# Nanobody replacements against a DUF3168 protein

The target is a DUF3168 domain-containing protein from Betaproteobacteria.

Target sequence: MTIGTTVTTALAAVLANSWAVELPPEPTFPAIVFEIDSTPESDWVLGGGYTQHVITVVTFAYTKTELSTYKAAIQTAMEAITGFITEEESGDASFEELPGVYAYFQNFRIRTTT

Starting nanobody, numbered sequentially: QVQLQESGGGLVQAGGSLRLSCAASGTISPGERMGWYRQAPGKERELVASISYYGTTRYADSVKGRFTISRDNAKNTVYLQMNSLKPEDTAVYYCAVGYFFSFTSPGLVDYWGQGTQVTVSS

Predicted complex (target, then binder):
């Protein structure tokens, strides 16, 4: 399985309204949108041939309670992925074009074998 | 509130180079990309390039191989090195900050700069 398929499957299990890269036209909430940034690396200590991935997950919800539930579920789902390293930066997000919607970003680092 | 200030625009002959800079007045969230859009007269704004907090870059096909985006997170500054400039690159260049999906739809960009004019003479 590719990292993309693995992440898609994991996030869809948290919330079926999950999207890669871009939101759909006229999106509905709650929703998850994510992107994967991959960087090949060579690390002779680890035997080489690894790829680092940073997965940026943005979650939208109408209430902070609902948002908090999804944040926790997302973290659990991502931690279960083979190669999970850590959660990097996370925090509140806001969008003036989406009034009444709370959002939160989470960055996760995962390493896979090339 | 974050304010974005572009600099480095100007007039250049075809084949020339320019380097744009955009400094933010405050800290940019690590969840956000920084990037550049451009708008020629009578045309819609179009994506030029973006870069993640972690250094991963994306480019429009029309500029790939000629433009290089870079970012200094400590200075909250993004740069666009523009080489091999063509008259078709003439536009107002806007600095933009937003999450990754803002760089497929400009309506979701969190912050815009005021723009800097780039003019490439033939």
């Amino acid at each position: 399985m590719t990292i993309g398929t693995t992440v898609t499957t994991a996030l869809a299990a948290v919330l079926a309204n999950s999207w890669a890269v871009e939101l759909p036209p006229e999106p509905t909430f709650p929703a998850i949108v994510f992107e994967i940034d991959s960087t090949p690396e060579s690390d002779w200590v680890l035997g080489g041939g690894y790829t680092q991935h940073v997965i940026t997950v943005v979650t939208f919800a109408y209430t902070k309670t609902e948002l908090s539930t999804y944040k926790a579920a997302i973290q659990t789902a991502m931690e279960a992925i083979t190669g999970f390293i850590t959660e990097e930066e996370s925090g509140d997000a806001s969008f003036e074009e989406l009034p009444g919607v709370y959002a939160y970003f989470q960055n996760f680092r995962i390493r896979t074998t090339t | 509130q974050v304010q974005l200030q572009e600099s480095g625009g100007g007039l250049v002959q075809a084949g020339g180079s320019l380097r744009l800079s955009c400094a933010a007045s405050g800290t940019i969230s690590p969840g956000e990309r920084m990037g550049w859009y451009r708008q020629a007269p009578g045309k819609e704004r179009e994506l030029v390039a973006s870069i993640s907090y972690y250094g991963t870059t994306r480019y429009a096909d029309s500029v790939k191989g000629r433009f290089t985006i870079s970012r200094d997170n400590a200075k909250n500054t993004v740069y666009l090195q523009m080489n091999s400039l063509k008259p078709e690159d003439t536009a107002v260049y806007y600095c933009a900050v937003g999450y990754f999906f803002s760089f497929t739809s400009p309506g979701l960009v969190d912050y815009w700069g005021q723009g800097t004019q780039v003019t490439v003479s033939s």

All structures and binding effects here are computed predictions, untested by experiment.

## Pro30 to Phe, Thr104 to Tyr

Q: Pro30 in the nanobody's CDR1 loop touches target Glu89, and Thr104 in CDR3 touches target Glu22. Do aromatic replacements help?

A: The mutant roughly ties in silico, so the start remains the current lead. Phe30 adds target Thr56, Phe105 and Asn107, while Tyr104 still meets Glu22. More contact brings no clear gain.

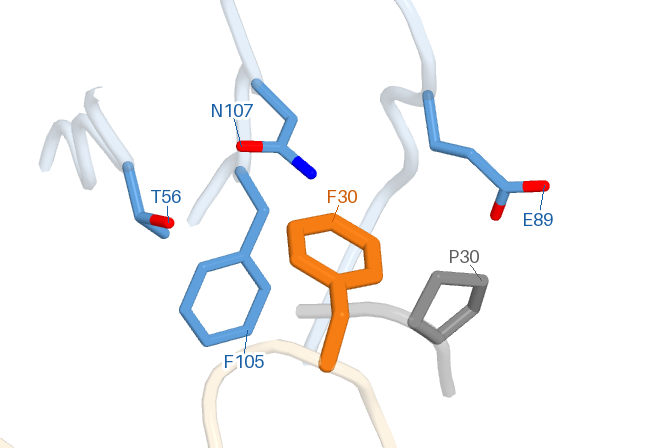
Pro30 to Phe near target Thr56, Glu89, Phe105 and Asn107, with the old side chain gray, the new orange and target residues blue. The close-ups each come from a single predicted structure, whose polar contacts are dashed; the discussion ignores those that don't recur across predictions.

## Pro30 to Phe, Tyr54 to Arg

Q: Tyr54 in CDR2 touches target Val54 and hydrogen-bonds to Glu89 and Asn107. What if it becomes Arg, while Pro30, beside Glu89, becomes Phe?

A: This pair underperforms in silico. Phe30 makes a backbone hydrogen bond to target Glu89. Arg54 keeps Val54 and forms a salt bridge with Glu88, perhaps too little to offset tyrosine's lost bonds.

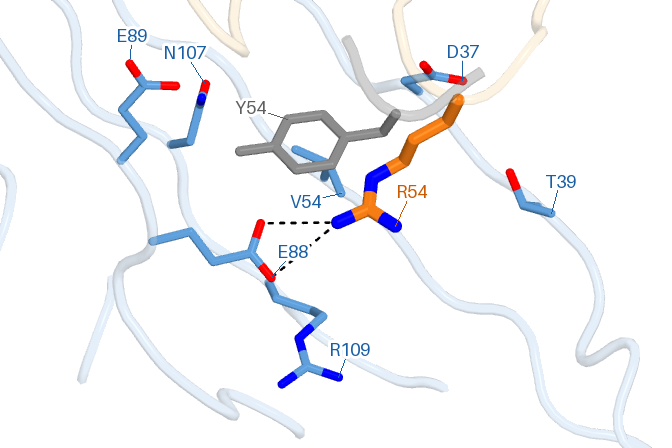
Tyr54 to Arg near target Val54, Glu88, Glu89 and Asn107.

## Pro30 to Phe, Gly31 to Leu

Q: Pro30 touches target Glu89, and Gly31 only grazes target Thr56, Phe105 and Asn107. How do two larger, nonpolar residues fare?

A: They outperform the start by far in silico, giving a new lead. Both meet target Phe105, and Phe30 also touches Glu89 and Asn107. Nanobody Phe101 and Thr104 gain hydrogen bonds to target Leu23 and Glu22, though nanobody Thr56 and Tyr99 shed some packing. Covering Phe105 probably helps, but Leu31 is never tried alone.

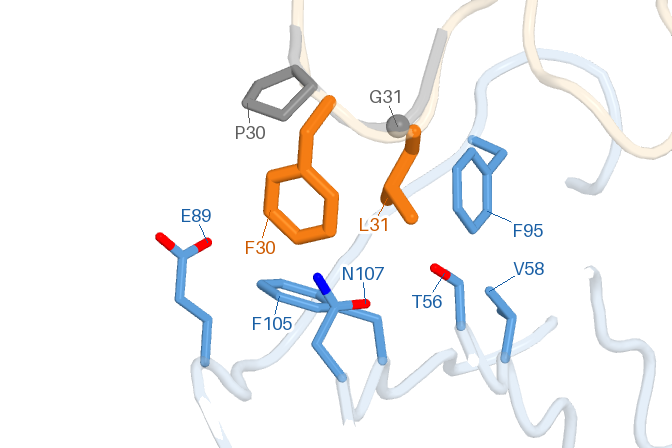
Pro30 to Phe and Gly31 to Leu near target Glu89, Phe105 and Asn107, with the old binder laid onto the new pose.

## Ser52 to Glu

Q: Ser52 in CDR2 hydrogen-bonds to target Asp37. Can Glu take its place?

A: The mutant underperforms badly in silico, with no reliable binding pose. A longer, negative side chain probably clashes with the acidic strand carrying target Glu35 and Asp37.

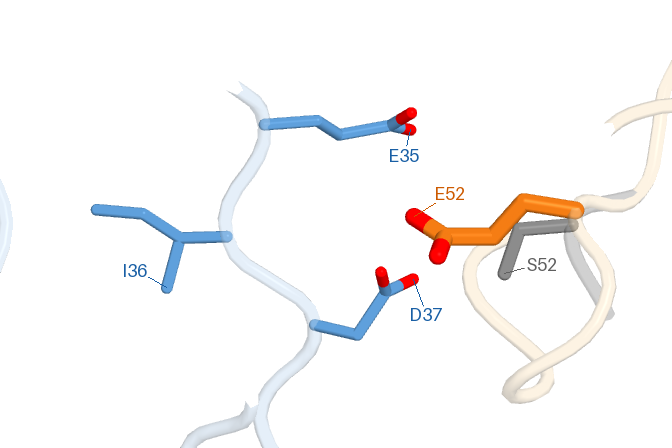
Ser52 to Glu near target Glu35 and Asp37, overlaid on the earlier pose.

## Phe30 to Tyr, Tyr54 to Lys, Thr56 to Val, Phe101 to Met

Q: Phe30 touches target Glu89, Phe105 and Asn107. Tyr54 and nanobody Thr56 hydrogen-bond to target Asn107 and Asp37 respectively, while Phe101 lies against target Leu23, Val33, Phe60 and Phe95. What if all four change?

A: In silico, the result underperforms heavily, and its placement is uncertain. Losing the Thr56 hydroxyl or Phe101 ring could matter, but the causes cannot be separated.

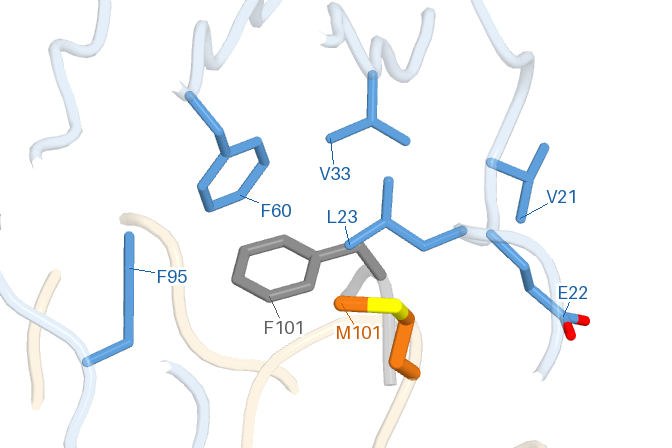
Phe101 to Met near target Leu23, Val33, Phe60 and Phe95, overlaid on the earlier pose.

## Ser102 to Phe

Q: Ser102 in CDR3 has no consistent target partner. What does a ring do here?

A: It outperforms serine in silico and joins the current lead. Phe102 meets target Leu23, Glu97 and Leu98, probably burying nonpolar loop surface that serine left uncovered.

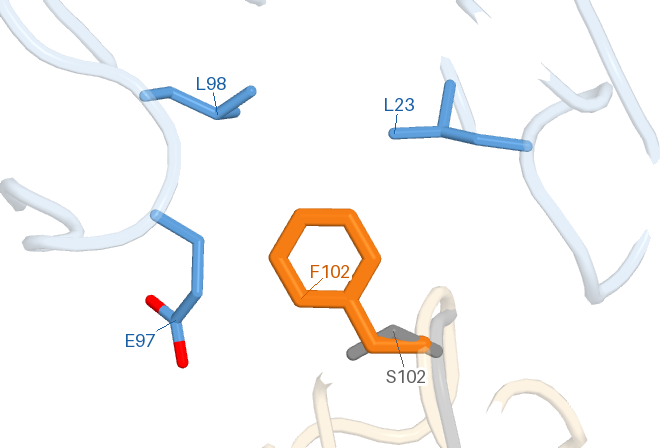
Ser102 to Phe near target Leu23, Glu97 and Leu98.

## Tyr54 to Arg, Arg58 to Val, Tyr99 to Asn, Asp110 to Asn

Q: In CDR2, Tyr54 contacts target Asp37, Val54 and Asn107, and Arg58 brushes Val21. In CDR3, Tyr99 touches target Phe95, and Asp110 lies near Glu97. What follows from replacing them together?

A: The mutant outperforms the current lead in silico and succeeds it. Arg54 touches target Asp37 and Val54 and hydrogen-bonds to target Thr56, while Val58 has no steady partner. Both asparagines hydrogen-bond to Glu97, with Asn99 still against Phe95. Phe102 gains target Pro27, and Phe30 loses Asn107. Relieving repulsion at Glu97 may help, though no replacement earns individual credit.

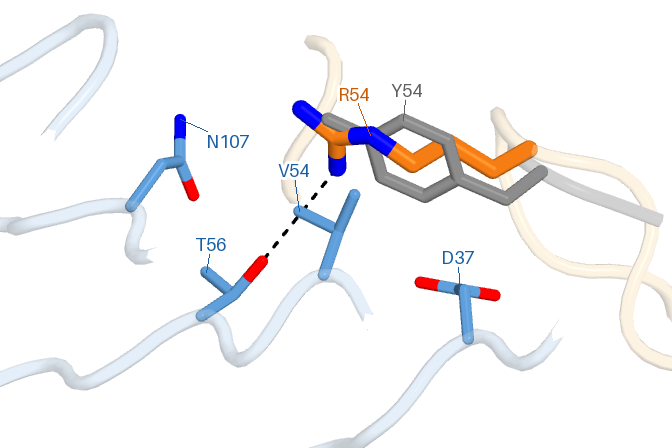
Tyr54 to Arg near target Asp37, Val54, Thr56 and Asn107.

## Ser52 to Glu, Phe100 to Leu, Phe102 to Leu, Phe103 to Pro

Q: Ser52 bonds to target Asp37. Phe100 covers target Val21, Val33, Phe34, Glu35 and Val58; Phe102 covers Leu23, Pro27, Glu97 and Leu98; Phe103 has no regular partner. How do these replacements fare?

A: They underperform severely in silico, leaving no dependable pose. Glu52 was already harmful alone, so this says little about the three rings.

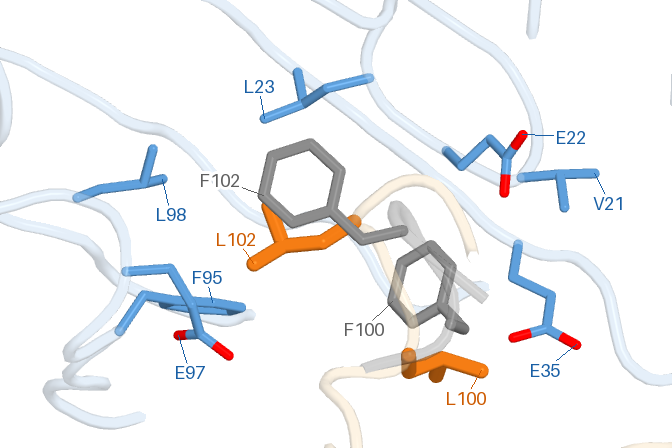
Phe102 to Leu and Phe100 to Leu near target Val21, Leu23, Glu35 and Leu98.

## Asn99 to Tyr, Leu108 to Ser

Q: Asn99 touches target Phe95 and bonds to Glu97, while Leu108 in CDR3 rests on target Pro25. What do Tyr and Ser bring?

A: The mutant underperforms in silico. Tyr99 retains only Phe95, and Ser108 merely grazes Glu97. Nanobody Phe102 loses Pro27 and Glu97, and Asn110 loses its hydrogen bond, suggesting that CDR3 sits less snugly.

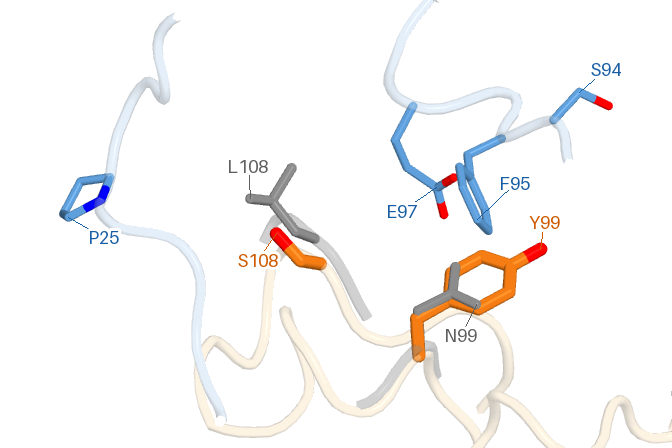
Asn99 to Tyr and Leu108 to Ser near target Pro25, Phe95 and Glu97.

## Phe101 to His

Q: Phe101 nestles among target Leu23, Val33, Phe60 and Phe95, with a backbone hydrogen bond to Leu23. Will another ring serve?

A: Histidine underperforms by a wide margin in silico, and no trustworthy pose emerges. Its smaller, polar ring probably suits this hydrophobic patch poorly.

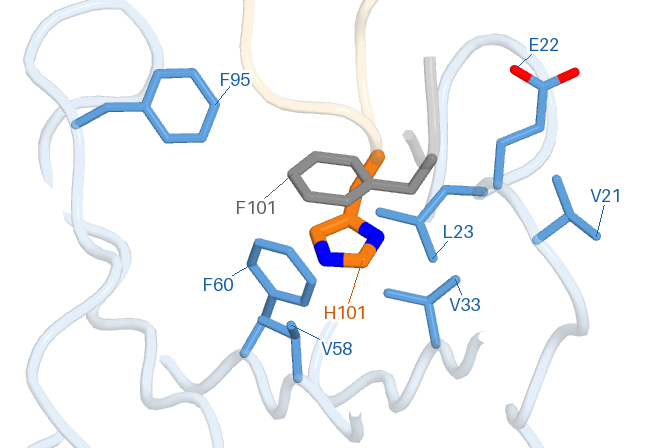
Phe101 to His near target Leu23, Val33, Phe60 and Phe95.

## Phe102 to Tyr, Phe103 to Tyr

Q: Phe102 touches target Leu23, Pro27, Glu97 and Leu98, whereas Phe103 lacks lasting contacts. What if each gains a hydroxyl?

A: In silico, this mutant greatly underperforms and cannot be placed reliably. Position 102 is the likelier cause, since it faces the target.

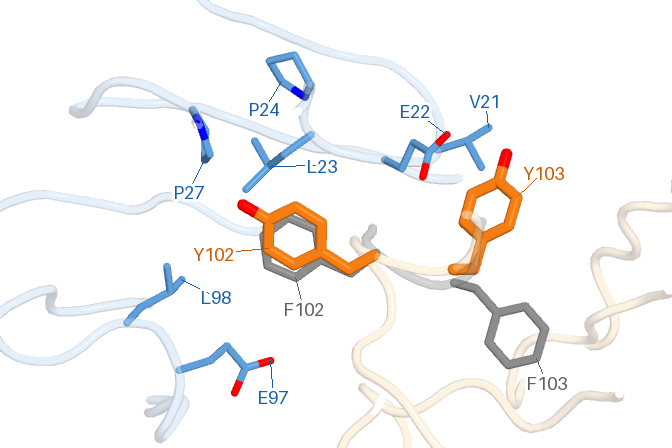
Phe102 to Tyr and Phe103 to Tyr near target Leu23, Pro27, Glu97 and Leu98.

## Phe102 to Tyr

Q: What if only Phe102, against those same target residues, becomes Tyr?

A: This too underperforms sharply in silico. Tyr102 keeps only target Leu23, and nanobody Asn110 loses its bond to Glu97. The hydroxyl may be too bulky or polar for the site.

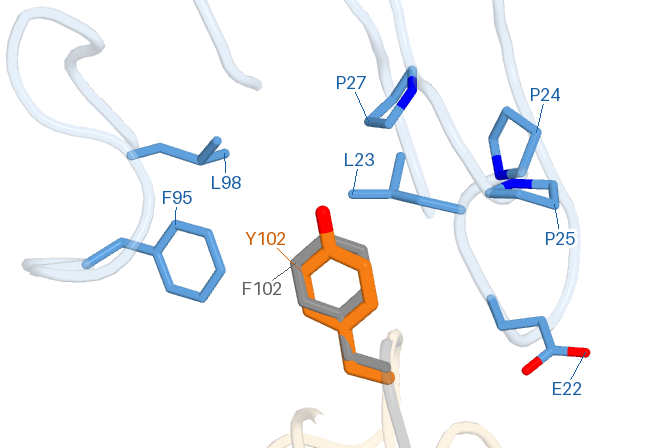
Phe102 to Tyr near target Leu23, Pro27 and Leu98.

## Leu31 to Tyr, Ser52 to Gly

Q: Leu31 lies against target Phe95 and Phe105, and Ser52 bonds to Asp37. What happens when one grows and the other shrinks?

A: The pair underperforms the current lead by far in silico. Tyr31 keeps both partners, while Gly52 has no steady contact. The missing Asp37 bond is a plausible cause, though Tyr31 may contribute.

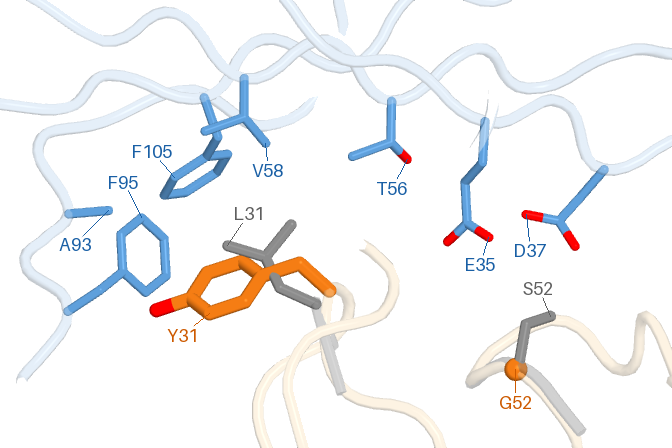
Leu31 to Tyr and Ser52 to Gly near target Asp37, Phe95 and Phe105.

## Asn99 to Asp

Q: Asn99 touches target Phe95 and hydrogen-bonds to Glu97. Does a negative charge matter here?

A: The mutant performs about equally in silico, and the current lead stays. Asp99 keeps Phe95 but sits near the like-charged Glu97. The contacts do not explain this tolerance.

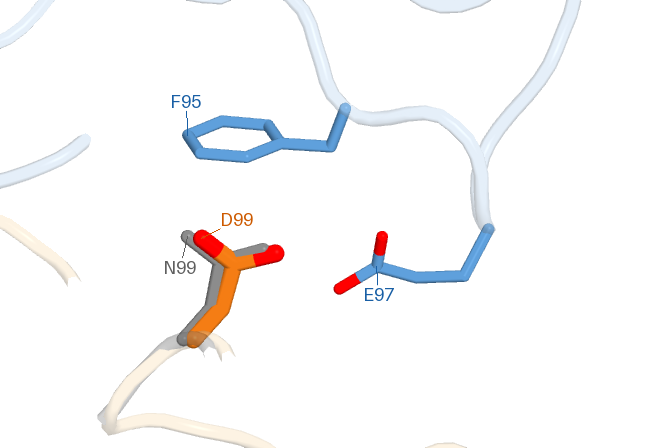
Asn99 to Asp near target Phe95 and Glu97.

## Arg33 to Lys, Ser52 to Gly, Phe103 to Leu, Thr104 to Gln

Q: Arg33 in CDR1 forms a salt bridge with target Glu35. Ser52 and Thr104 hydrogen-bond to target Asp37 and Glu22 respectively, and Phe103 has no stable partner. How does this combination do?

A: It underperforms drastically in silico, with no credible pose. Disturbing several polar contacts at once may be responsible.

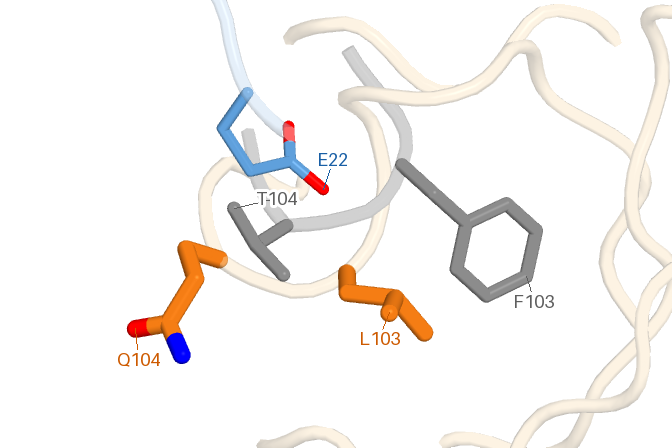
Thr104 to Gln and Phe103 to Leu, with target Glu22, overlaid on the earlier pose.

## Phe30 to Arg, Thr56 to Met, Phe100 to Met, Asn110 to Ser

Q: Phe30 touches target Phe105, and Phe100 spans target Val21, Val33, Phe34, Glu35 and Val58. Nanobody Thr56 and Asn110 bond to target Asp37 and Glu97 respectively. What comes of exchanging them?

A: The mutant underperforms steeply in silico, and its pose is unresolved. Lost ring packing and hydrogen bonds could both contribute.

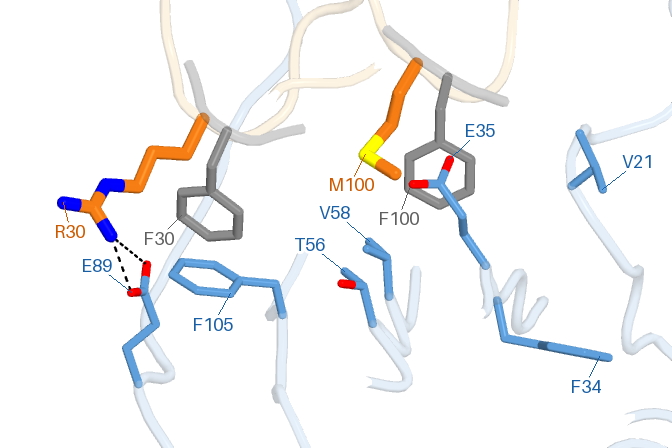
Phe100 to Met and Phe30 to Arg near target Val21, Phe34, Glu35 and Phe105.

## What the predictions favor

The best design carries Phe30, Leu31, Arg54, Val58, Asn99, Phe102 and Asn110. It far outperforms the start in silico, with a confidently predicted interface.

Final sequence: QVQLQESGGGLVQAGGSLRLSCAASGTISFLERMGWYRQAPGKERELVASISYRGTTVYADSVKGRFTISRDNAKNTVYLQMNSLKPEDTAVYYCAVGNFFFFTSPGLVNYWGQGTQVTVSS

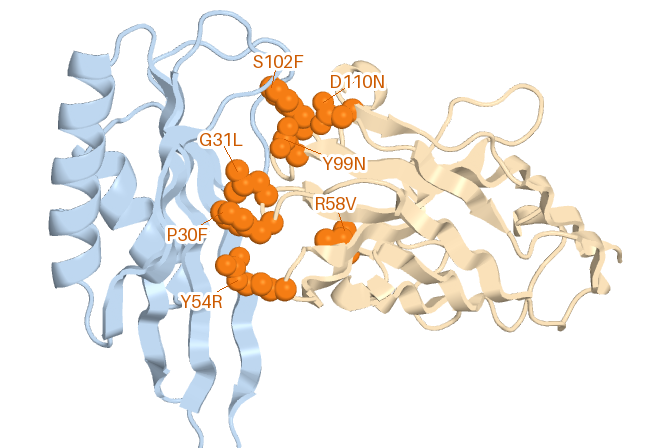
The final complex, with the target pale blue, the binder pale orange and replaced side chains as orange spheres.

The predictions favor nonpolar side chains over the target's hydrophobic surface: Phe30 and Leu31 on target Phe105, Phe100 and Phe101 around Val33, Phe102 by Leu23 and Leu98, and Leu108 on Pro25. Single replacements support Phe101 and Phe102 most directly.

They also favor positive or neutral polar partners for the target's acids: Arg33 for Glu35, Ser52 and nanobody Thr56 for Asp37, Thr104 for Glu22, and Asn110 for Glu97. Position 99 accepts Asn or Asp, and Arg54 appears in both a gain and a loss. The clearest things to avoid, on these predictions, are an acid at nanobody position 52 and polar rings at 101 or 102.